# Notebook: a minibinder against a Pelotomaculum helix-turn-helix protein

The target is a helix-turn-helix domain protein from an unclassified *Pelotomaculum*; the sequence used here may be only one domain of it. Helix-turn-helix folds are best known for binding DNA. The binder is a 93-residue minibinder built mostly from helices. Everything below, structures and outcomes alike, is computed: the effects are read from predicted complexes judged at their binding interface, and none has been measured.

Target sequence: MPERAILKKHREKLGLTQQQVADIASINIRQYQRFESGERRISGTSFRIGAAIADILELDVHELVYNHTVEAYLKEKKEMERLKNQSEEE

Starting binder sequence: SEEDEAIDAEYGDVIELALADSEADDDEEAPSPATKRAFAAFVLAEFDRLENGEITVDEFINAFMRFAYDNGIQFKYVIGLKKIAERWREKRQ

## The site and the starting interface

The binder meets a surface of the target with two characters. One part is a greasy pocket lined by the target's Ile42, Phe47, Gly50 and Val61, with Ser43 and Thr45 at its edge. The other is polar and largely basic: Arg34 and Arg40 on one side, and Lys77 on the target's last helix, next to Tyr73 and Leu74.

The starting binder answers each part in kind. Its Phe75, at the beginning of helix 4, fills the greasy pocket, helped by Met65, Ala68 and Tyr69 from helix 3 and by Val78 and Ile79 further along helix 4. Backbone hydrogen bonds from the binder's Ile73, Phe75 and Lys76 run along the target's Phe47, Thr45 and Ser43. Acidic residues cover the basic part: Asp26 and Asp27 in a loop pair with the target's arginines, while Asp13 and Glu16 on helix 1 pair with Lys77.

Each design below is compared with the parent, meaning the best design so far. The starting binder is the first parent.

## Lys76Arg

The first mutation swaps one basic side chain for another. Lys76 sits near the start of the binder's helix 4, where its backbone hydrogen-bonds to the target's Ser43 and its side chain rests against the same residue.

The design matches the parent in silico, and the parent stays. Arg76 keeps both contacts and adds a hydrogen bond from its side chain to the backbone of Ser43. The likely reason for so little change is that size and positive charge are nearly preserved, and the extra hydrogen bond brings no visible gain.

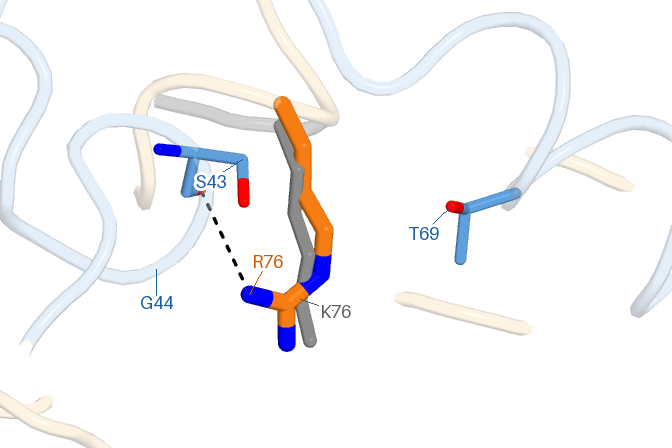
Lys76Arg in close-up, old side chain gray, new one orange, with the target's Ser43, Gly44 and Thr69 in blue. Here and below, any dashes link polar atoms that lie close in one sampled model; a bond that most other predictions lack is treated as absent in the text.

## Ala68Gly

Ala68 lies on the binder's helix 3 and touches the target's Phe47 with its single methyl group. The mutation removes that methyl.

This design outperforms the parent in silico and becomes the new parent. Gly68 is left with only a marginal contact to Phe47, but other residues gain: Glu28 now rests on the target's Thr45, Ile79 reaches Phe47, and Lys83 forms a salt bridge with Glu71. Asp26 gives up its contact and salt bridge with Arg40. A plausible reading is that the smaller residue relieves crowding beside the bulky Phe47 and lets neighbors settle better.

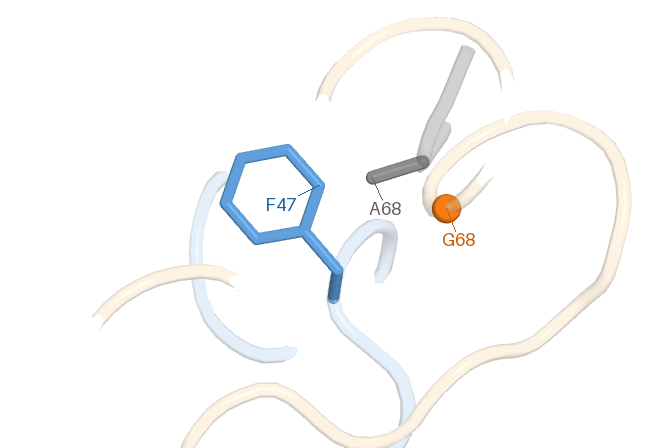
Ala68Gly in close-up, with the target's Phe47.

## Phe75Met

Phe75 is the binder's main greasy anchor. It touches the target's Ile42, Ser43, Phe47, Gly50 and Val61, and its backbone hydrogen-bonds to Thr45. The mutation replaces the flat aromatic ring with a flexible, still greasy chain.

The design underperforms the parent in silico, by a plain margin, and is dropped. The new side chain is not short of partners: Met75 keeps every old contact and adds Thr45 and Val65. The losses are in the loop, where Asp25 no longer pairs with Arg40, Asp27 no longer pairs with Arg34, and Glu28 loses its hydrogen bond to Thr45. Those lost polar contacts may account for the poorer result better than anything in the pocket itself.

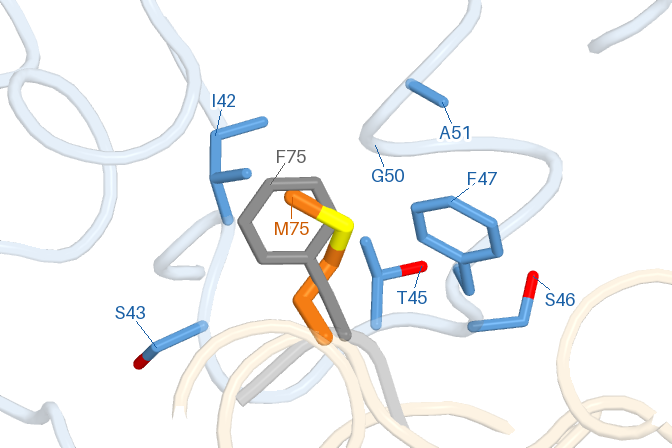
Phe75Met in close-up, with the target's Ile42, Ser43, Thr45, Ser46, Phe47, Gly50 and Ala51.

## Ile73Phe

Ile73 belongs to the loop just before helix 4. Its recorded link to the target is a mutual backbone hydrogen bond with Phe47; the side chain itself makes no listed contact. The mutation puts a large aromatic ring there.

The result is a far poorer predicted binder, and the parent stays. The prediction no longer places residue 73 reliably against the target, so there are no new contacts to read. The ring is much bulkier than isoleucine, and it may not fit in this tight connection.

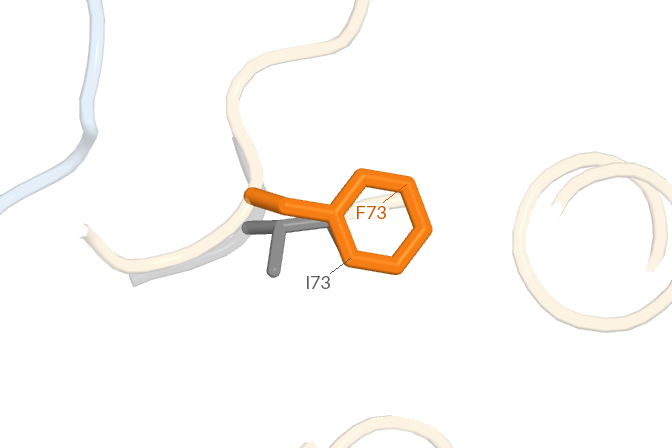
Ile73Phe in close-up; no target residue is close enough to be drawn.

## Asp25Asn

Asp25 sits in the acidic loop after helix 1 and, in this parent, forms a salt bridge with the target's Arg40. Asparagine is almost the same size but carries no charge.

In silico the design is level with the parent, which is kept. Asn25 has no lasting contact with the target, as expected once the charge is gone. Elsewhere Ile79 gains Val65 and Lys82 gains a hydrogen bond to His62. These gains may offset the lost salt bridge, so this particular acid looks dispensable.

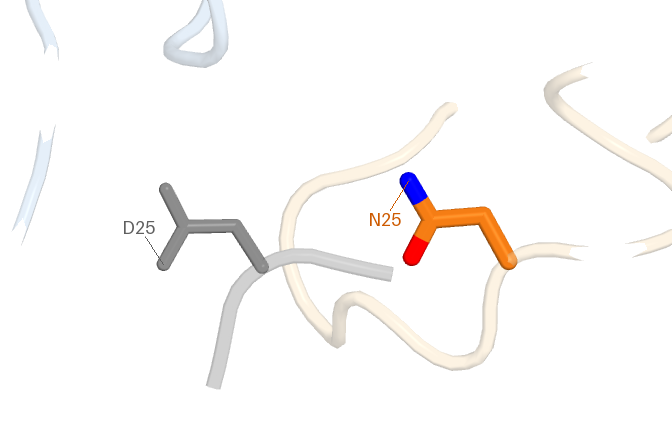
Asp25Asn in close-up, the old binder laid onto the new pose; no target residue is close enough to be drawn.

## Ala18Leu

Ala18 is on the binder's helix 1 and has no lasting contact with the target. The mutation trades a small greasy side chain for a larger one.

The design is a better predicted binder than the parent and replaces it. Leu18 makes no lasting contact with the target either. The changes appear elsewhere: Asp25 now pairs with Arg34 and lies against Arg40, and Lys82 hydrogen-bonds to His62. The contacts at position 18 don't explain the gain; perhaps the larger greasy side chain steadies the binder itself.

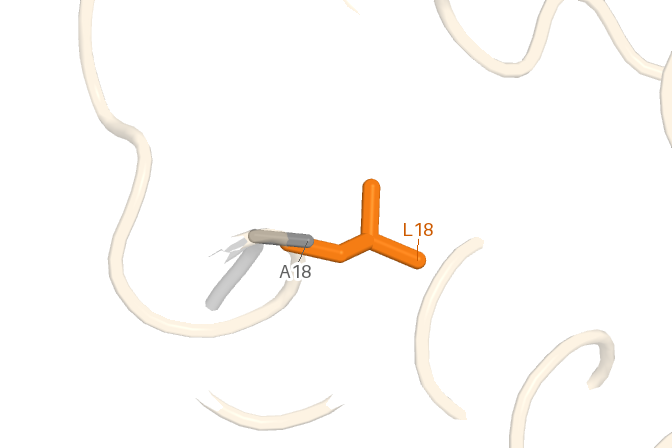
Ala18Leu in close-up; no target residue is close enough to be drawn.

## Ser22Leu and Lys83Met

Two mutations come together here, both replacing a polar side chain with a greasy one. Ser22, near the end of helix 1, has no lasting contact with the target. Lys83, on helix 4, lies against the target's His62, Asn67 and Glu71, and pairs with Glu71 through a salt bridge.

The design outperforms the parent by a large margin in silico and becomes the new parent. The whole pose shifts. Leu22 still makes no lasting contact, while Met83 now rests on His62, Thr69 and Val70. On helix 1, Glu10 gains Leu74 and Lys77, and Val14 gains Tyr73. In exchange, Asp13 leaves Leu74, Glu16 loses its salt bridge with Lys77, and Asp25 loses the one with Arg34. Methionine's greasy chain plausibly suits Val70 better than a charged lysine does, but no design separates the two mutations, so neither can claim the gain.

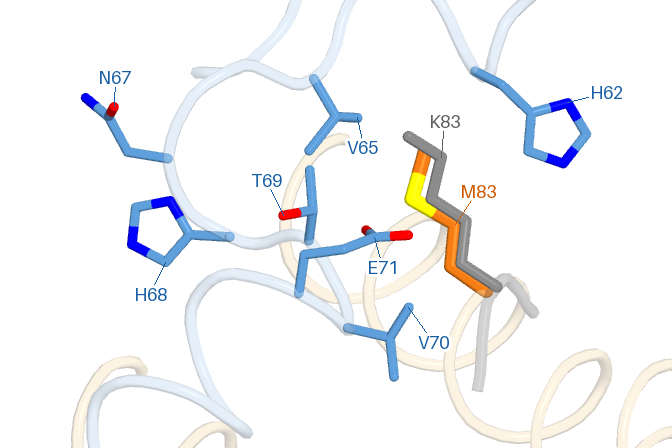
Lys83Met in close-up, with the target's His62, Val65, Asn67, His68, Thr69, Val70 and Glu71.

## Ile73Leu

The design returns to the loop before helix 4, where Ile73 still shares its backbone hydrogen bond with the target's Phe47. Leucine has the same size and greasiness, with its branch one carbon further from the backbone.

Even so, it is a far poorer predicted binder, and the parent stays. The backbone hydrogen bond survives. What disappears is Glu28's salt bridge with Arg34 and Ile79's contact with His62. Nothing at position 73 itself explains so large a drop. One inference covers both replacements tried here: isoleucine branches right beside the backbone, which neither phenylalanine nor leucine does, and the loop may depend on that shape.

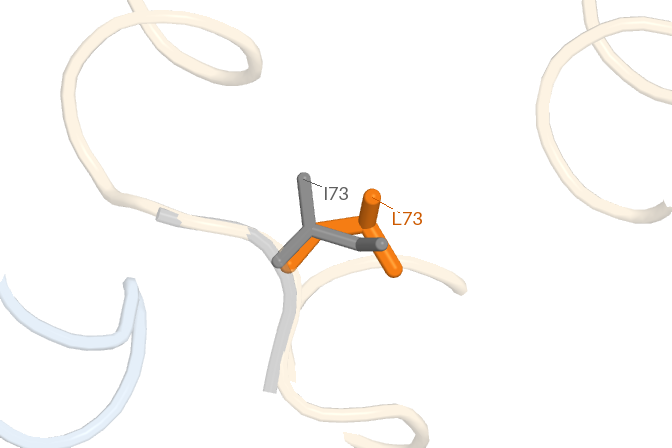
Ile73Leu in close-up; no target residue is close enough to be drawn.

## Lys76Thr

In the current parent, Lys76 touches the target's Ser43 and His68 and keeps its backbone hydrogen bond to Ser43. Threonine is shorter and uncharged, though still polar.

The design performs on a par with the parent in silico, so the parent is kept. Thr76 holds exactly the same listed contacts. Since arginine was also tolerated in an earlier parent, neither the length nor the positive charge of lysine seems essential here.

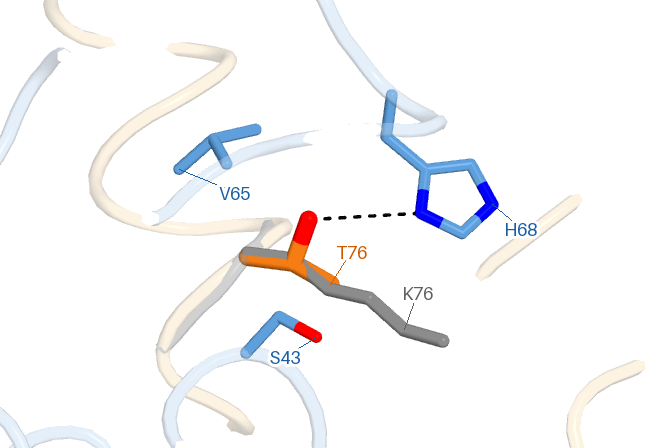
Lys76Thr in close-up, with the target's Ser43, Val65 and His68.

## Tyr11Lys and Glu28Arg

This design carries two mutations, each bringing in a positive charge. Tyr11, on helix 1, only grazes the target's Val70 and Leu74. Glu28, in the acidic loop, forms a salt bridge with Arg34.

The pair yields a far poorer predicted binder, and the parent stays. Neither new residue is placed with any confidence at the interface, so the new contacts can't be described. Charge offers a likely reason: arginine at position 28 would face the target's Arg34, turning attraction into repulsion. The share owed to Tyr11Lys remains unknown.

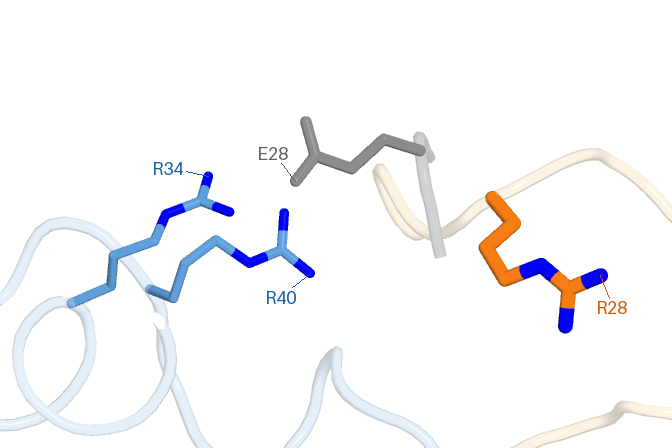
Glu28Arg in close-up, the variant laid onto the earlier design's pose, with the target's Arg34 and Arg40.

## Gln74His

Gln74 is the last loop residue before helix 4, and it rests on the target's Gly44. Histidine keeps some polarity but adds an aromatic ring.

The outcome is no real change in silico, and the parent is retained. His74 touches Gly44 and also Thr45. Nearby, the acids change partners: Glu28 gains a salt bridge with Arg40, while Asp27 loses its own, and Glu29 loses its contact with Arg40 and its hydrogen bond to Thr45. The gains and losses may roughly cancel.

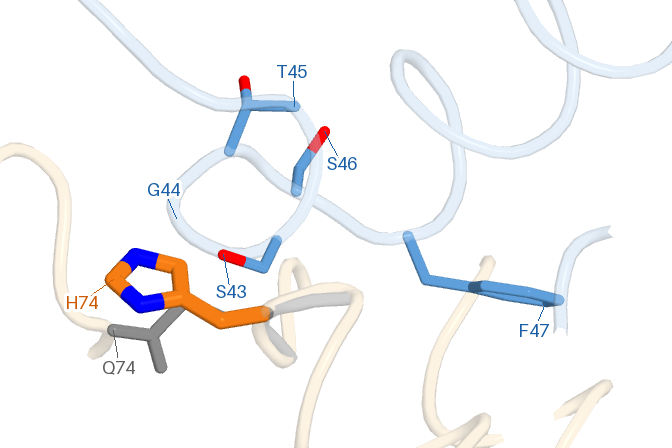
Gln74His in close-up, with the target's Ser43, Gly44, Thr45, Ser46 and Phe47.

## Lys76Asp

Position 76 is tested a third time. Lys76 has the same contacts as before, with Ser43 and His68 of the target, but now the replacement is acidic.

This design underperforms the parent heavily in silico and is dropped. Residue 76 can no longer be placed dependably against the target. Arginine and threonine were both tolerated here, so loss of the positive charge can't be the whole story; the arrival of a negative charge is the more likely problem.

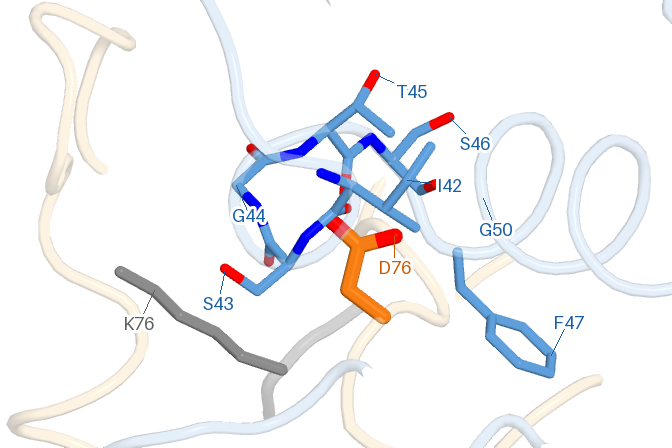
Lys76Asp in close-up, the variant laid onto the earlier design's pose, with the target's Ile42, Ser43, Gly44, Thr45, Ser46, Phe47 and Gly50.

## Asp21Asn and Glu29Gln

Two acids lose their charge together. Asp21, on helix 1, touches the target's His68 and Tyr73 and hydrogen-bonds to Tyr73, though it also sits near the like-charged Glu76. Glu29, in the loop, lies against Arg40 and Thr45, with a salt bridge to Arg40 and a hydrogen bond to Thr45.

The design is a far poorer predicted binder, and the parent stays. Asn21 exchanges its old contacts for a hydrogen bond to Glu76, and Gln29 keeps only its contact with Arg40. Beyond the mutated positions, Glu10 leaves Lys77, Glu28 loses its salt bridge with Arg34, and Ile79 leaves His62. Neutral Gln29 cannot form a salt bridge with Arg40, which probably contributes, but the two mutations can't be told apart.

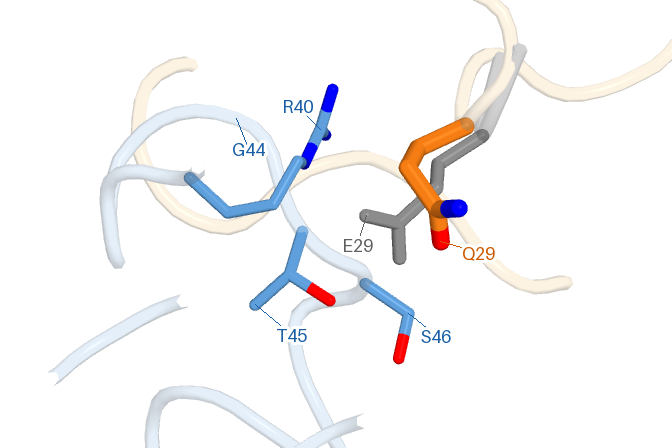
Glu29Gln in close-up, with the target's Arg40, Gly44, Thr45 and Ser46.

## Val14Leu and Met83His

Val14, on helix 1, rests against the target's Tyr73 and Leu74. Met83, on helix 4, covers His62, Thr69 and Val70. The first mutation enlarges a greasy side chain; the second replaces a greasy one with a more polar ring.

Together they make a far poorer predicted binder than the parent, which is kept. Leu14 moves to Glu71, Leu74 and Lys75, giving up Tyr73, and His83 retains only His62. Glu10 loses both Leu74 and Lys77, and Asp13 no longer lies against Lys77. Histidine's polarity may suit the greasy Val70 poorly, but the blame can't be divided between the two mutations.

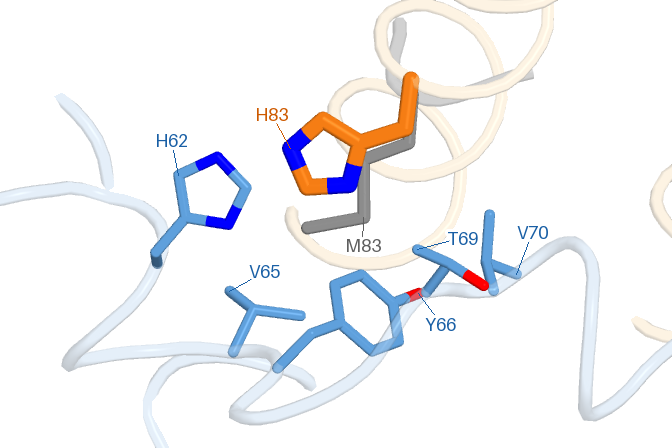
Met83His in close-up, with the target's His62, Val65, Tyr66, Thr69 and Val70.

## Glu10Ala

Glu10, toward the start of helix 1, lies against the target's Leu74 and Lys77 without a listed salt bridge. Alanine removes both its charge and most of its side chain.

In silico the design equals the parent, and the parent stays. Ala10 retains just a faint contact with Lys77. The binder's Asp13 already forms a salt bridge with that lysine, which may be why a second acid nearby adds little.

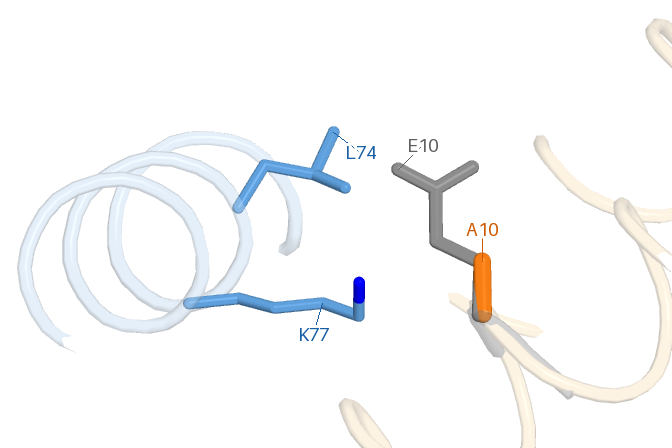
Glu10Ala in close-up, with the target's Leu74 and Lys77.

## Arg87Gly

Arg87 sits near the far end of helix 4. Its side chain lies along the target's Val70 and forms a salt bridge with Glu71. Glycine takes the side chain away altogether.

The design is a plainly poorer predicted binder, and the parent is retained. Gly87 has no lasting contact with the target; in addition, Leu17 leaves Glu76 and Ile79 leaves His62. The simplest inference is that the lost salt bridge and greasy contact both matter, since glycine can supply neither.

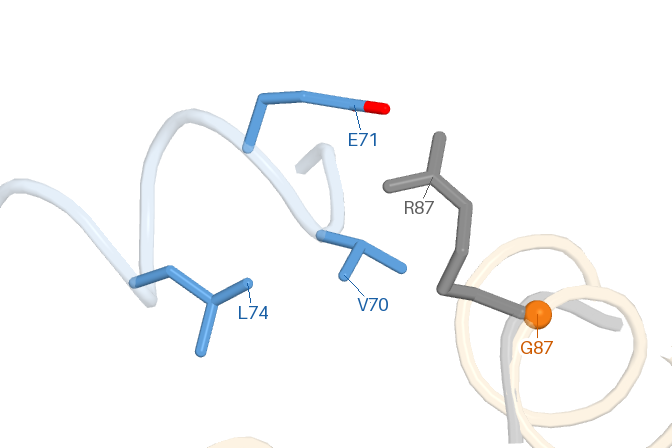
Arg87Gly in close-up, with the target's Val70, Glu71 and Leu74.

## Phe75Ile

The greasy anchor is tested again, now in the shifted pose. Phe75 here touches the target's Ile42, Ser43, Phe47, Gly50, Ala51, Val61, Leu64 and Val65, with its backbone hydrogen bond to Thr45. Isoleucine is greasy but smaller and not aromatic.

The design comes out about even with the parent in silico, and the parent stays. Ile75 keeps Ser43, Phe47, Gly50, Ala51 and Val61, along with the backbone hydrogen bond, but no longer reaches Ile42, Leu64 or Val65. Asp21 also leaves His68, Ile79 leaves Phe47, and Glu86 loses a hydrogen bond to His62. A greasy side chain may be enough to hold the pocket in this pose, even without the ring.

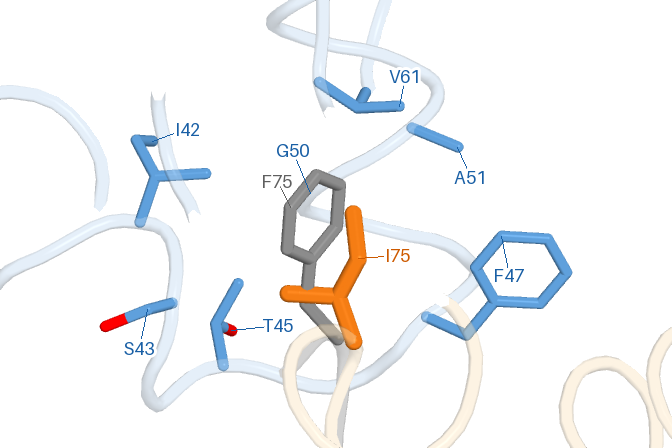
Phe75Ile in close-up, with the target's Ile42, Ser43, Thr45, Phe47, Gly50, Ala51 and Val61.

## Tyr69Leu and Gln74Val

Tyr69, on helix 3, lies against the target's Phe47 and Arg48. Gln74, in the loop, rests on Gly44. Both are replaced by greasy, non-aromatic side chains.

The design falls far below the parent in silico and is dropped. Neither new residue has a dependable position against the target, so no contacts can be compared. Leucine lacks tyrosine's ring and hydroxyl, and valine lacks glutamine's polar group; either loss could matter. Position 74 did tolerate histidine, but that doesn't show it would tolerate valine, so the cause stays open.

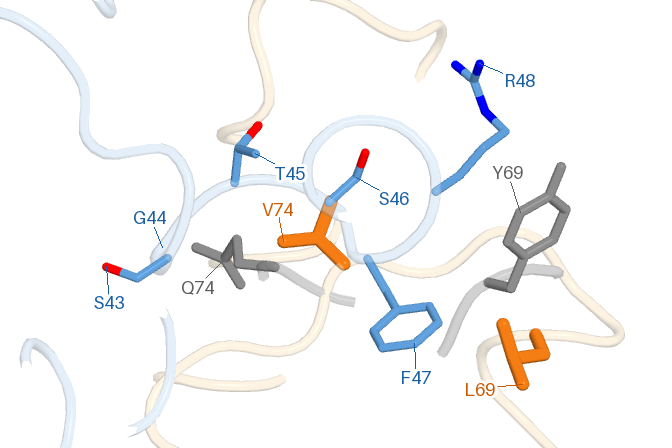
Gln74Val and Tyr69Leu in close-up, with the target's Ser43, Gly44, Thr45, Ser46, Phe47 and Arg48.

## Phe75Met, in the shifted pose

The mutation that was tried in an earlier parent is repeated in the current one, where Phe75 has the wider set of pocket contacts described for Phe75Ile.

This time the design is on a level with the parent in silico, and the parent stays. Met75 keeps Ile42, Ser43, Phe47, Gly50, Val61 and Leu64 and the backbone hydrogen bond to Thr45, losing Ala51 and Val65. The losses elsewhere are the same three seen with isoleucine. Unlike in the earlier parent, the loop's salt bridges to the arginines are not among them, which may be why the change costs less here.

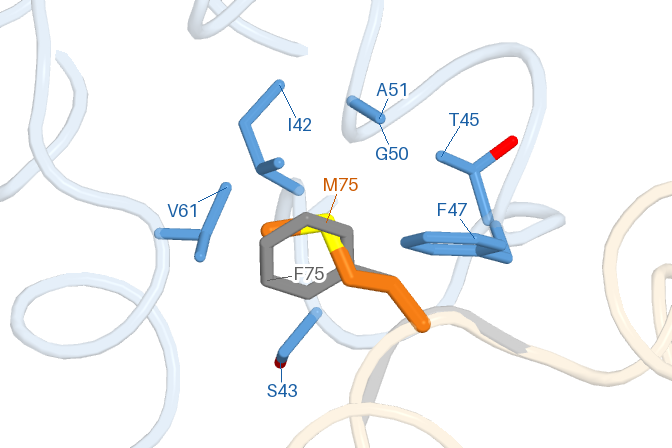
Phe75Met in close-up, in the later parent, with the target's Ile42, Ser43, Thr45, Phe47, Gly50, Ala51 and Val61.

## The best design

The best design is the parent that has stood since Ser22Leu and Lys83Met. It carries four mutations relative to the start: Ala18Leu, Ser22Leu, Ala68Gly and Lys83Met. It is a far better predicted binder than the starting design, and its interface is predicted with confidence. In this pose Leu18 does reach the target, resting on Tyr73.

Final binder sequence: SEEDEAIDAEYGDVIELLLADLEADDDEEAPSPATKRAFAAFVLAEFDRLENGEITVDEFINAFMRFGYDNGIQFKYVIGLKMIAERWREKRQ

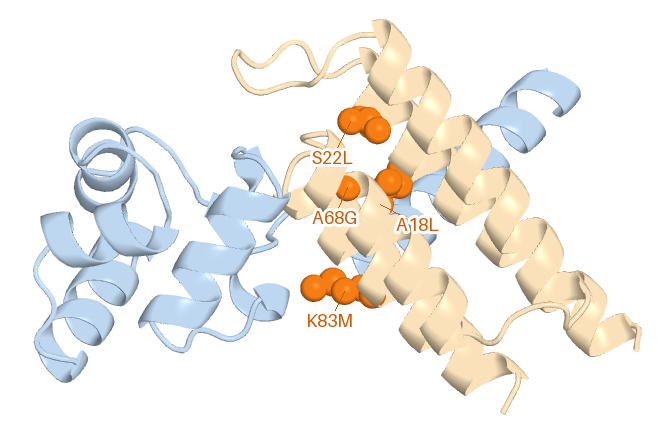
The whole final complex, target pale blue and binder pale orange, with the side chains that differ from the start shown as orange spheres.

## What this target wants from a binder

The predictions favor a greasy side chain at binder position 75, set into the pocket around the target's Phe47, Gly50 and Val61. Phenylalanine is the safest choice: methionine was poorer in one parent, although methionine and isoleucine both matched it in the later one. Beside it, the predictions favor keeping Ile73, since both replacements cost a great deal, and a small residue at 68, where glycine improved on alanine. Position 76 accepts lysine, arginine or threonine, but aspartate is best avoided.

Opposite the target's Arg34 and Arg40, the predictions favor an acidic loop. Not every acid counts equally: Asp25 could be neutralized at no visible cost. Designs that altered Glu28 or Glu29 fared much worse, but always with a second mutation, so those two positions are only probably important. On helix 1, Glu10 appears expendable while Asp13 still pairs with Lys77.

Along the far half of helix 4, the predictions favor Arg87, which serves both Val70 and Glu71. Methionine at 83 belongs to the most successful change, and leucine at 18 also helped, though the first arrived with Ser22Leu and the second acts by a route the contacts don't reveal. Tyr69 is worth keeping as a precaution, because the one design that changed it failed badly in the prediction, again alongside another mutation.

The main things to avoid are a negative charge at 76, altered side chains at 73, and the loss of the arginine at 87. A positive charge facing the target's arginines is a likely further hazard.